# Fitting a nanobody to the helical face of ribosomal protein uS15

This site on uS15, a protein of the bacterial small ribosomal subunit, posed a problem of mixed chemistry. Its helices carried leucine, isoleucine and valine among arginines and acidic residues, so a binder had to cover greasy surface without burying charges unpartnered. All effects on binding described here came from structure prediction, as did the structures, and none from a lab experiment.

Target sequence: MLTKRKKQNEIQKGQRHDTDTGSPEVQVAVLTRRIEELSAHLDKNRKDKHSRRGLLGLVADRRKHLKYLETTNKRQYSTLIKKLGLKK

Starting nanobody (VHH): EVQLQASGGGLVQAGGSLRLSCAASGRTYDIFLIAWFRQAPGKEREFVTAIRIISGRTSYTDSVKGRFTISRDNAKNTVYLEMNSLKPEDTAVYYCATTDPENPIISRRPDEYAYWGQGTQVTVSS

A model of the two together, with the target as the first chain:
């Protein structure tokens, strides 16, 4: 599970400016990183139910933001999903 | 929906090499990992190897370590399995699979994988 400090650092990596903390693009970037880190932890710690519950929430949140972007800005959505495929 | 397509199987002599491919299409942003399983005649599907797509971290079953290498091509949405020093006991139908995006955790259990490619036959003659 990412600490509160690490969560804030991930938000800032996706920001274009300080007020950009809620944009779907920023939220998806942060969530994708957190899902990967938590999933990698769970690969080795399968019985950590707290982390597994957290992972489920992260995946749901990411899907919510992707749906929102798809309906409100298809151009940005298309660019973002290409970045999220098998690429880094 | 996620679609996987495995290919590259064939007949090869013991000691030989073969490269399998697993091409992903559809909602590829929901793919966090790809695993290879194999099923020999009369046996259950068994885990072979897996790769995490973003980090590149890999996992291998013991019997293939040092002989098999899993990798990804970051431009083609494709995962590869290079099989070297092949043995007759590697003969099987090989499948690639990924989990439901709600549970993107590498598992050795086939029943934890939601999306499967068609199998590709690998036959290693002595």

Residues are numbered sequentially along each chain, not by an antibody scheme. Each mutant was made from, and compared with, the current lead, which at first was the starting nanobody.

## CDR3 and CDR2 around the edges of the site

S107Q replaced a CDR3 serine that only grazed target R46. Introduced into the current lead, it produced no net change in predicted binding and was not kept. The glutamine hydrogen-bonded to R46, but binder E112 lost its salt bridge to that arginine, so one polar partner probably just displaced another.

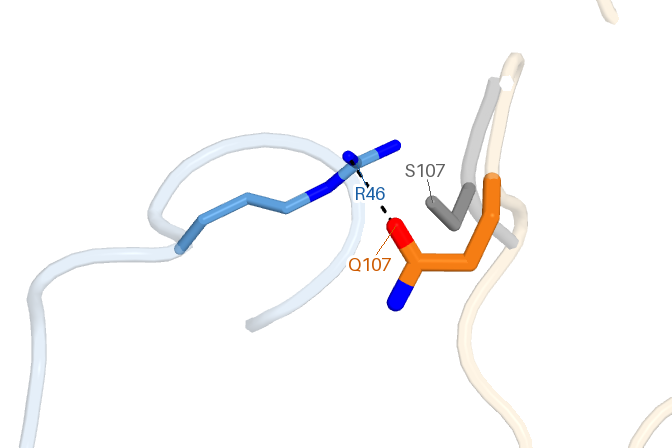
S107Q beside target R46, with the old side chain in gray, the new one in orange and target residues in blue. Throughout, dashed lines are the polar contacts of just the one model drawn; the text counts only contacts that most of the models share.

R57Y changed a CDR2 arginine that had no persistent contact with the target. Owing to this substitution, the modelled complex weakened, and the arginine stayed. The tyrosine found no lasting partner either, so the contacts did not explain the loss.

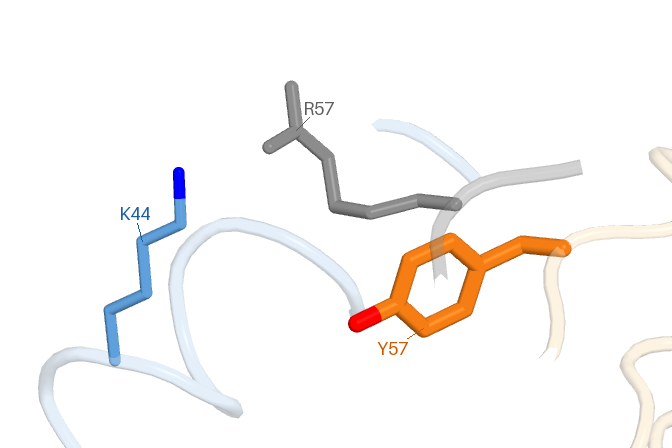
R57Y shown with target K44.

I53W enlarged a CDR2 isoleucine that rested against target L86. Grafting it onto the current lead left the predicted grip unchanged, and it was dropped. The tryptophan gave up the L86 contact for a hydrogen bond to the backbone of target G85, apparently an even trade.

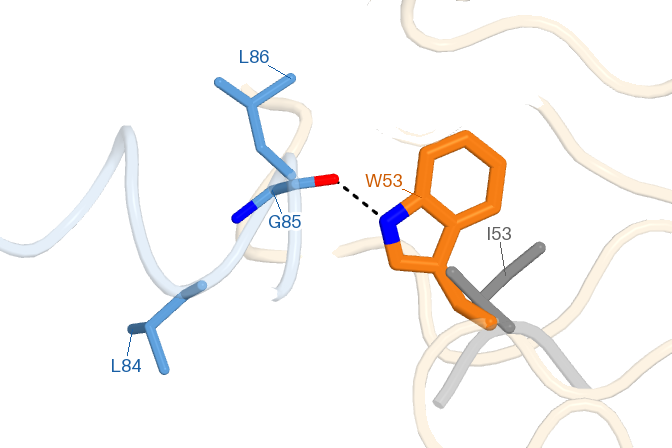
I53W with target L84, G85 and L86.

E102D shortened a CDR3 glutamate that lay against target L56 and formed a salt bridge with target R63. In the current lead, it made no real difference to computed binding, so the glutamate remained. Aspartate kept the same contacts, suggesting that either length of acid could reach.

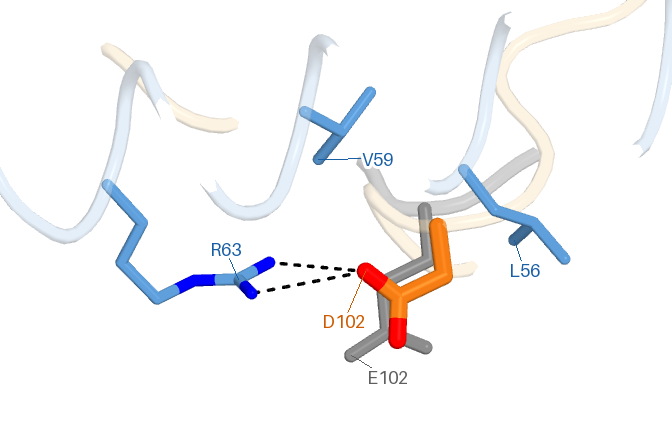
E102D with target L56, V59 and R63.

## The loops over the helical face

I54Y altered a CDR2 isoleucine that sat against target T32 and E36. With this substitution the complex was predicted to strengthen, and the mutant became the current lead. The tyrosine kept those contacts, reached target R62 and L84, and hydrogen-bonded to R62. A ring tipped with a hydroxyl can cover nonpolar surface while satisfying a polar group. That probably outweighed the loss of binder R52's salt bridge to target D43 and binder I53's contact with target L86.

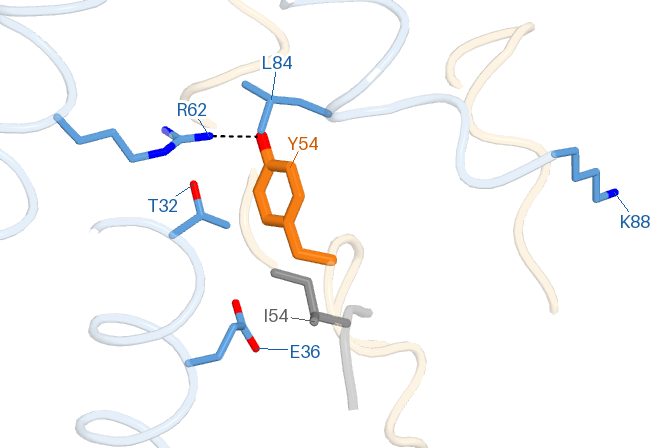
I54Y with target T32, E36, R62, L84 and K88.

I105W put a larger side chain where a CDR3 isoleucine nestled against target L42 and L55. Grafted onto the current lead, it left the modelled grip about the same and was not carried forward. The tryptophan still covered those leucines and also touched the target's R52. However, binder N103 lost its hydrogen bond to that arginine, and the binder's own R52 stopped packing against target E36. The gains and losses may have cancelled.

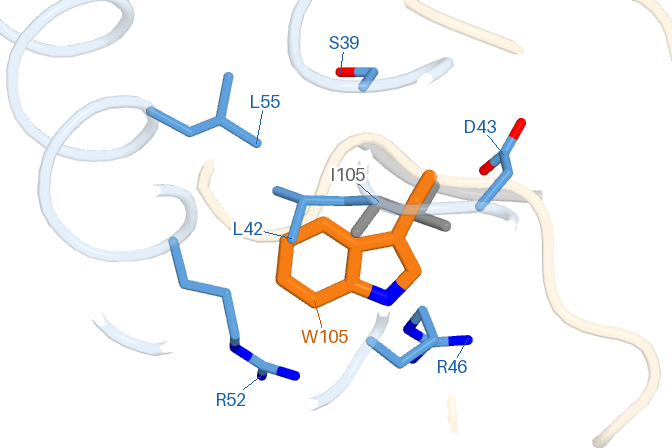
I105W with target S39, L42, D43, R46, R52 and L55.

## CDR1 and the surroundings of target R62

Y29F/F32L changed two CDR1 aromatics. Binder Y29 lay against target L66 and Y77 and made a backbone hydrogen bond to R62, while binder F32 covered target I35 and R62. Introduced together, the substitutions produced a large loss in predicted binding and were discarded.

F29 kept the backbone bond and the L66 contact, and touched target I81 in place of Y77. L32 merely brushed target I35, E36 and R62. Binder framework residue N74 also lost a hydrogen bond to the backbone of target G85, although binder R52 regained its salt bridge to target D43. Leucine may have filled the ring's space poorly, but neither substitution was tested alone.

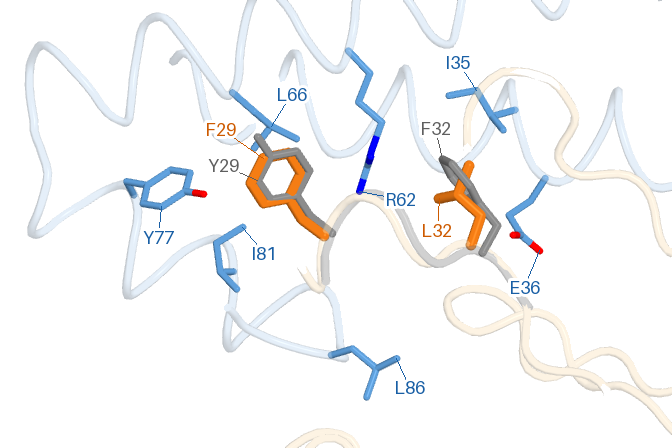
Y29F/F32L with target I35, E36, R62, L66, Y77, I81 and L86.

Y29F/N103G removed the hydroxyl from the same tyrosine, beside target L66 and Y77, along with the CDR3 side chain that hydrogen-bonded to target R52. Owing to the pair, the computed complex weakened sharply, and the current lead stood. The nanobody could not be placed reliably, so there were no new contacts to read. Glycine might have cost a hydrogen bond and made CDR3 floppier, but Y29F could also have contributed.

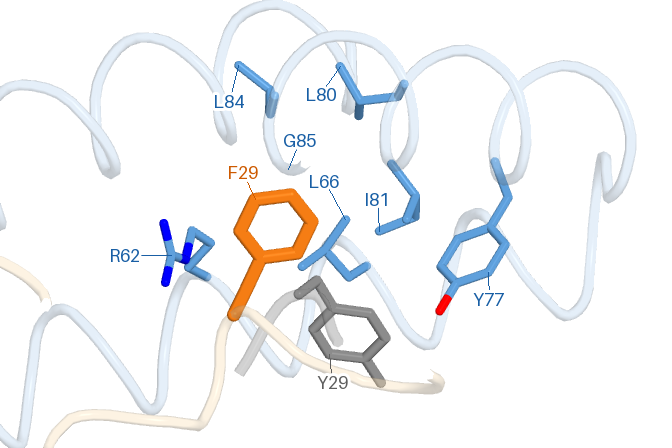
The Y29F substitution with target R62, L66, Y77, L80, I81, L84 and G85.

F32Y added a hydroxyl to the CDR1 ring that lay on target I35 and R62. Grafting it onto the current lead improved the predicted grip, and it was carried forward with I54Y. The tyrosine preserved that packing, extended it to target V59 and hydrogen-bonded to R62. As at binder position 54, the likely benefit was a side chain that could both lie against the arginine and accept a hydrogen bond from it.

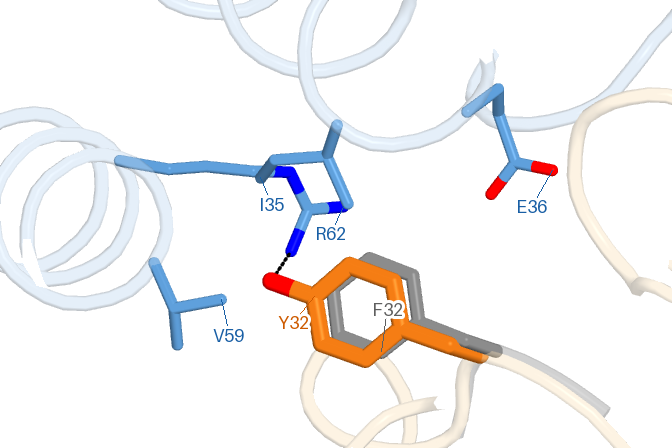
F32Y with target I35, E36, V59 and R62.

## Along the target from T32 to R46

I106K placed a charge at a CDR3 position whose backbone hydrogen-bonded to target R46. Introduced into the current lead, it produced no net change in expected binding and was left out. Lysine made the same backbone bond and gained no salt bridge with nearby target D43, suggesting that the side chain mattered little.

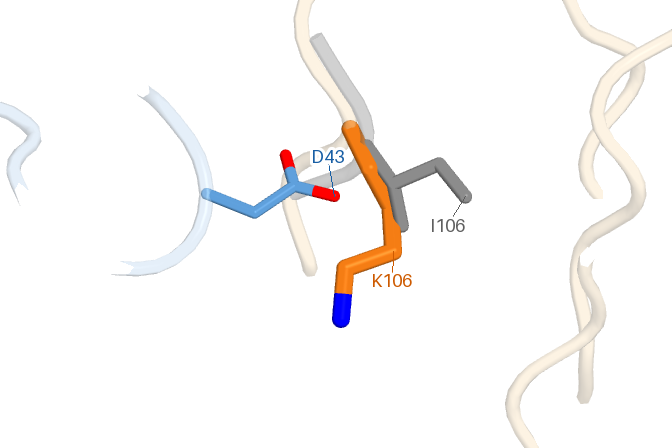
I106K shown with target D43.

Y32L/S55D altered both CDR1 and CDR2. Binder Y32 covered target I35, V59 and R62 and hydrogen-bonded to R62. Binder S55 touched and hydrogen-bonded to target E36, while its backbone bonded to target K87. With these substitutions the complex was predicted to weaken greatly, and neither was kept.

No dependable binding pose emerged. Leucine lacked the ring and hydroxyl, and aspartate would have put a negative charge beside E36, so either could have been responsible. Both mutants containing L32 fared badly, but each carried a second substitution.

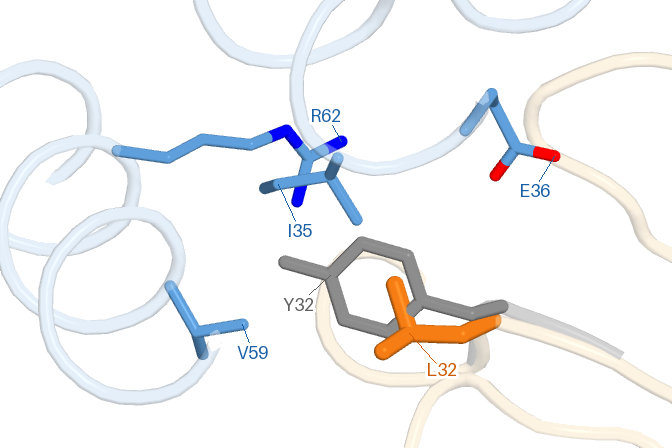
Y32L, laid onto the earlier design's pose, with target I35, E36, V59 and R62.

R52S trimmed the binder's CDR2 arginine, which leaned on target E36, formed a salt bridge with it and hydrogen-bonded to target S39. Grafting the serine in left the computed grip unchanged, and the arginine was retained. Serine hardly reached E36, but binder I105 gained packing against target D43, and the backbone of binder I106 hydrogen-bonded to it. These CDR3 contacts may have made up for the missing salt bridge.

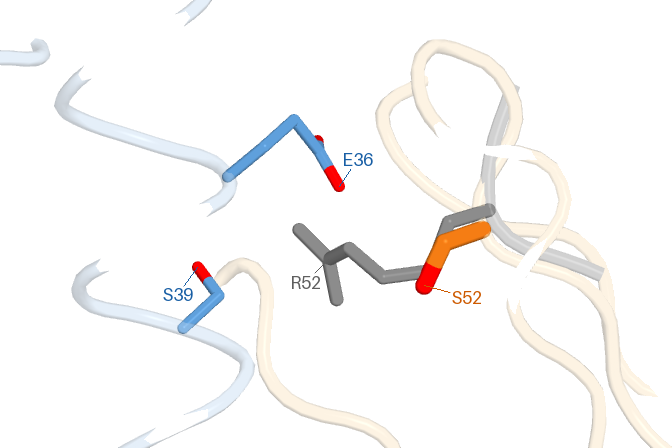
Binder R52S with target E36 and S39.

Y54Q replaced the CDR2 tyrosine that spanned target T32, E36, R62 and L84 and hydrogen-bonded to R62. Introduced into the current lead, it produced a loss in predicted binding, so the tyrosine stayed. Glutamine still touched T32, E36 and L84 and bonded to the L84 backbone, but it no longer engaged R62. Binder S55 also lost its packing against E36. New contacts from binder framework N77 to target L86 and K87 did not compensate. Since isoleucine had missed R62 too, reaching that arginine was probably the tyrosine's advantage.

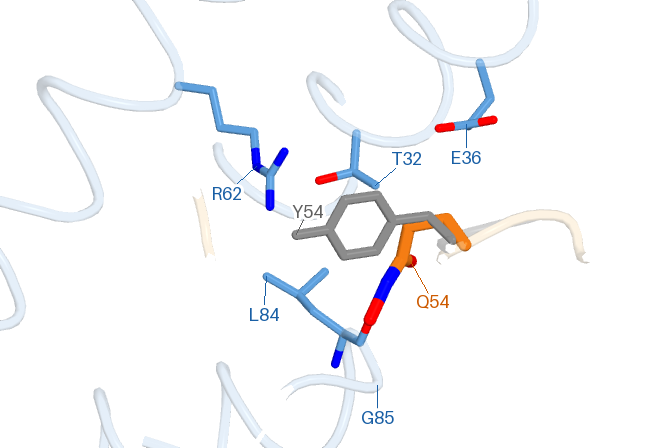
Y54Q with target T32, E36, R62, L84 and G85.

I106L moved the side-chain branch of the CDR3 residue that held target R46 through its backbone. After this substitution the modelled complex held together as before, and the current lead was unchanged. Leucine kept the backbone bond, as lysine had, which again pointed to a main-chain role for this position.

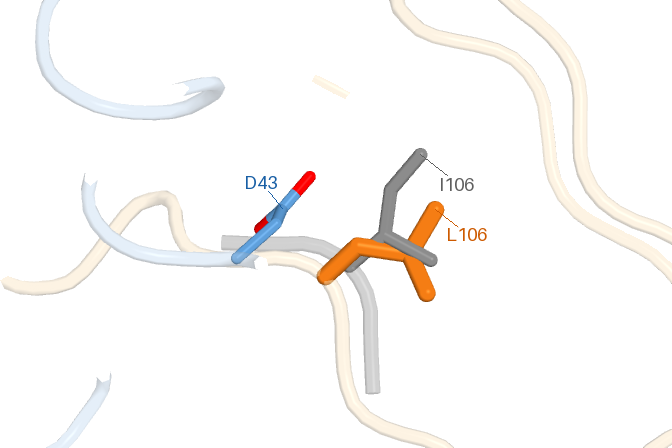
I106L shown with target D43.

## The CDR1 and CDR3 flanks

Y29E/D30L changed neighbouring CDR1 residues. Binder Y29 rested on target L66 and Y77 with its backbone bonded to R62, and binder D30 formed a salt bridge with target R63. Grafting the pair onto the current lead improved its predicted grip, and both were carried forward.

E29 kept the backbone bond, hydrogen-bonded to target Y77 and touched I81, while L30 lay against R63. Elsewhere, binder R52 lost its packing against target E36, and binder R57 lost a salt bridge that it had by then formed with target D43. A carboxylate is a good partner for a tyrosine hydroxyl, and leucine can cover an arginine's aliphatic stem. Either might explain the gain, but their contributions were not separated.

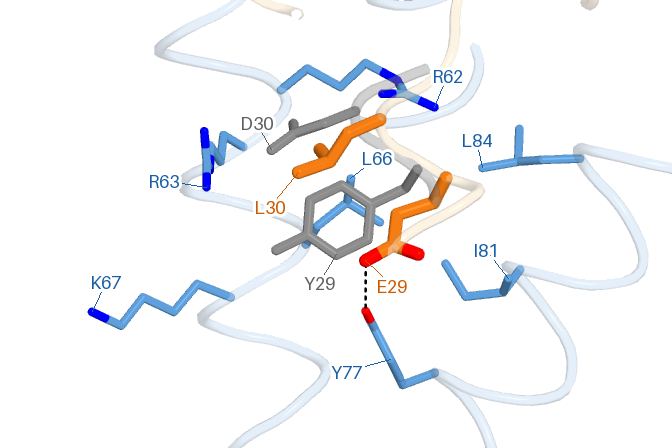
Y29E/D30L with target R62, R63, L66, K67, Y77, I81 and L84.

I105G removed the CDR3 side chain that sat against target L42 and L55. Introduced into the current lead, it produced a large loss in computed binding and was rejected. The prediction no longer settled on a trustworthy arrangement of the two proteins. Because tryptophan had been tolerated, this position probably needed hydrophobic bulk more than an exact shape, though glycine's flexibility may also have hurt.

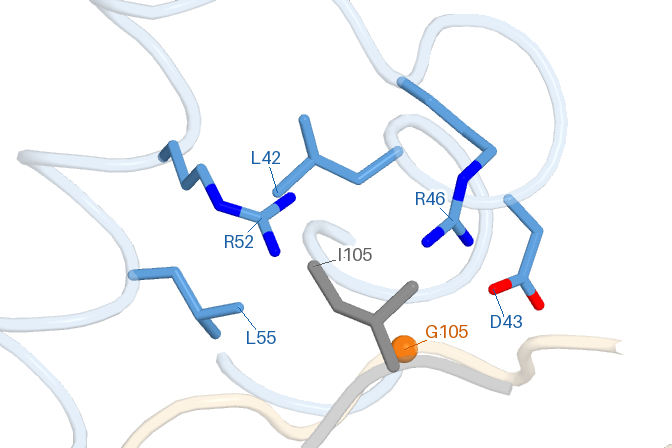
I105G, laid onto the earlier design's pose, with target L42, D43, R46, R52 and L55.

## The interface as a whole

The best design was Y29E/D30L/F32Y/I54Y. It was predicted to bind far better than the starting nanobody, and its interface was modelled with confidence.

Final sequence: EVQLQASGGGLVQAGGSLRLSCAASGRTELIYLIAWFRQAPGKEREFVTAIRIYSGRTSYTDSVKGRFTISRDNAKNTVYLEMNSLKPEDTAVYYCATTDPENPIISRRPDEYAYWGQGTQVTVSS

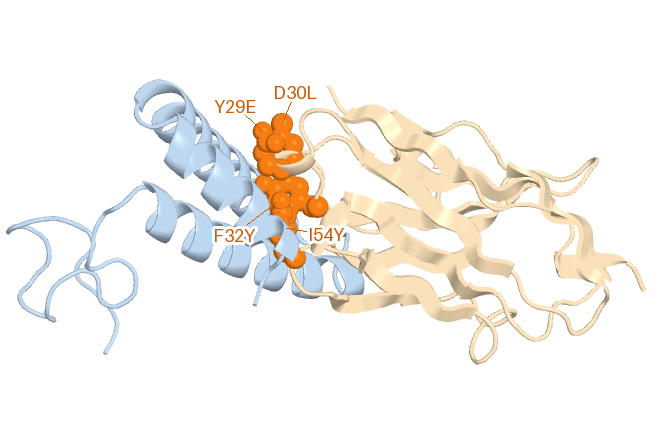
The whole final complex, with the target in pale blue, the binder in pale orange and the side chains that differ from the start as orange spheres.

The predictions favored tyrosines at binder positions 32 and 54, each packing against the helices while hydrogen-bonding to target R62. They also favored a substantial hydrophobic residue at binder position 105, over target L42 and L55. In CDR1 they preferred E29 and L30 as a pair, facing target Y77 and R63 respectively. Binder positions 52, 53, 102, 106 and 107 tolerated the substitutions tried without gaining from them, and a new hydrogen bond brought no predicted benefit at 53 or 107, where another contact was lost.

The predictions argued against glycine at 105, glutamine at 54 and, for unclear reasons, tyrosine at 57. Y29F, leucine at 32, S55D and N103G also deserved caution, although each appeared only in double mutants. Overall, the modelled site rewarded a binder that kept the nonpolar patches covered and gave target R62 both packing and hydrogen-bond partners.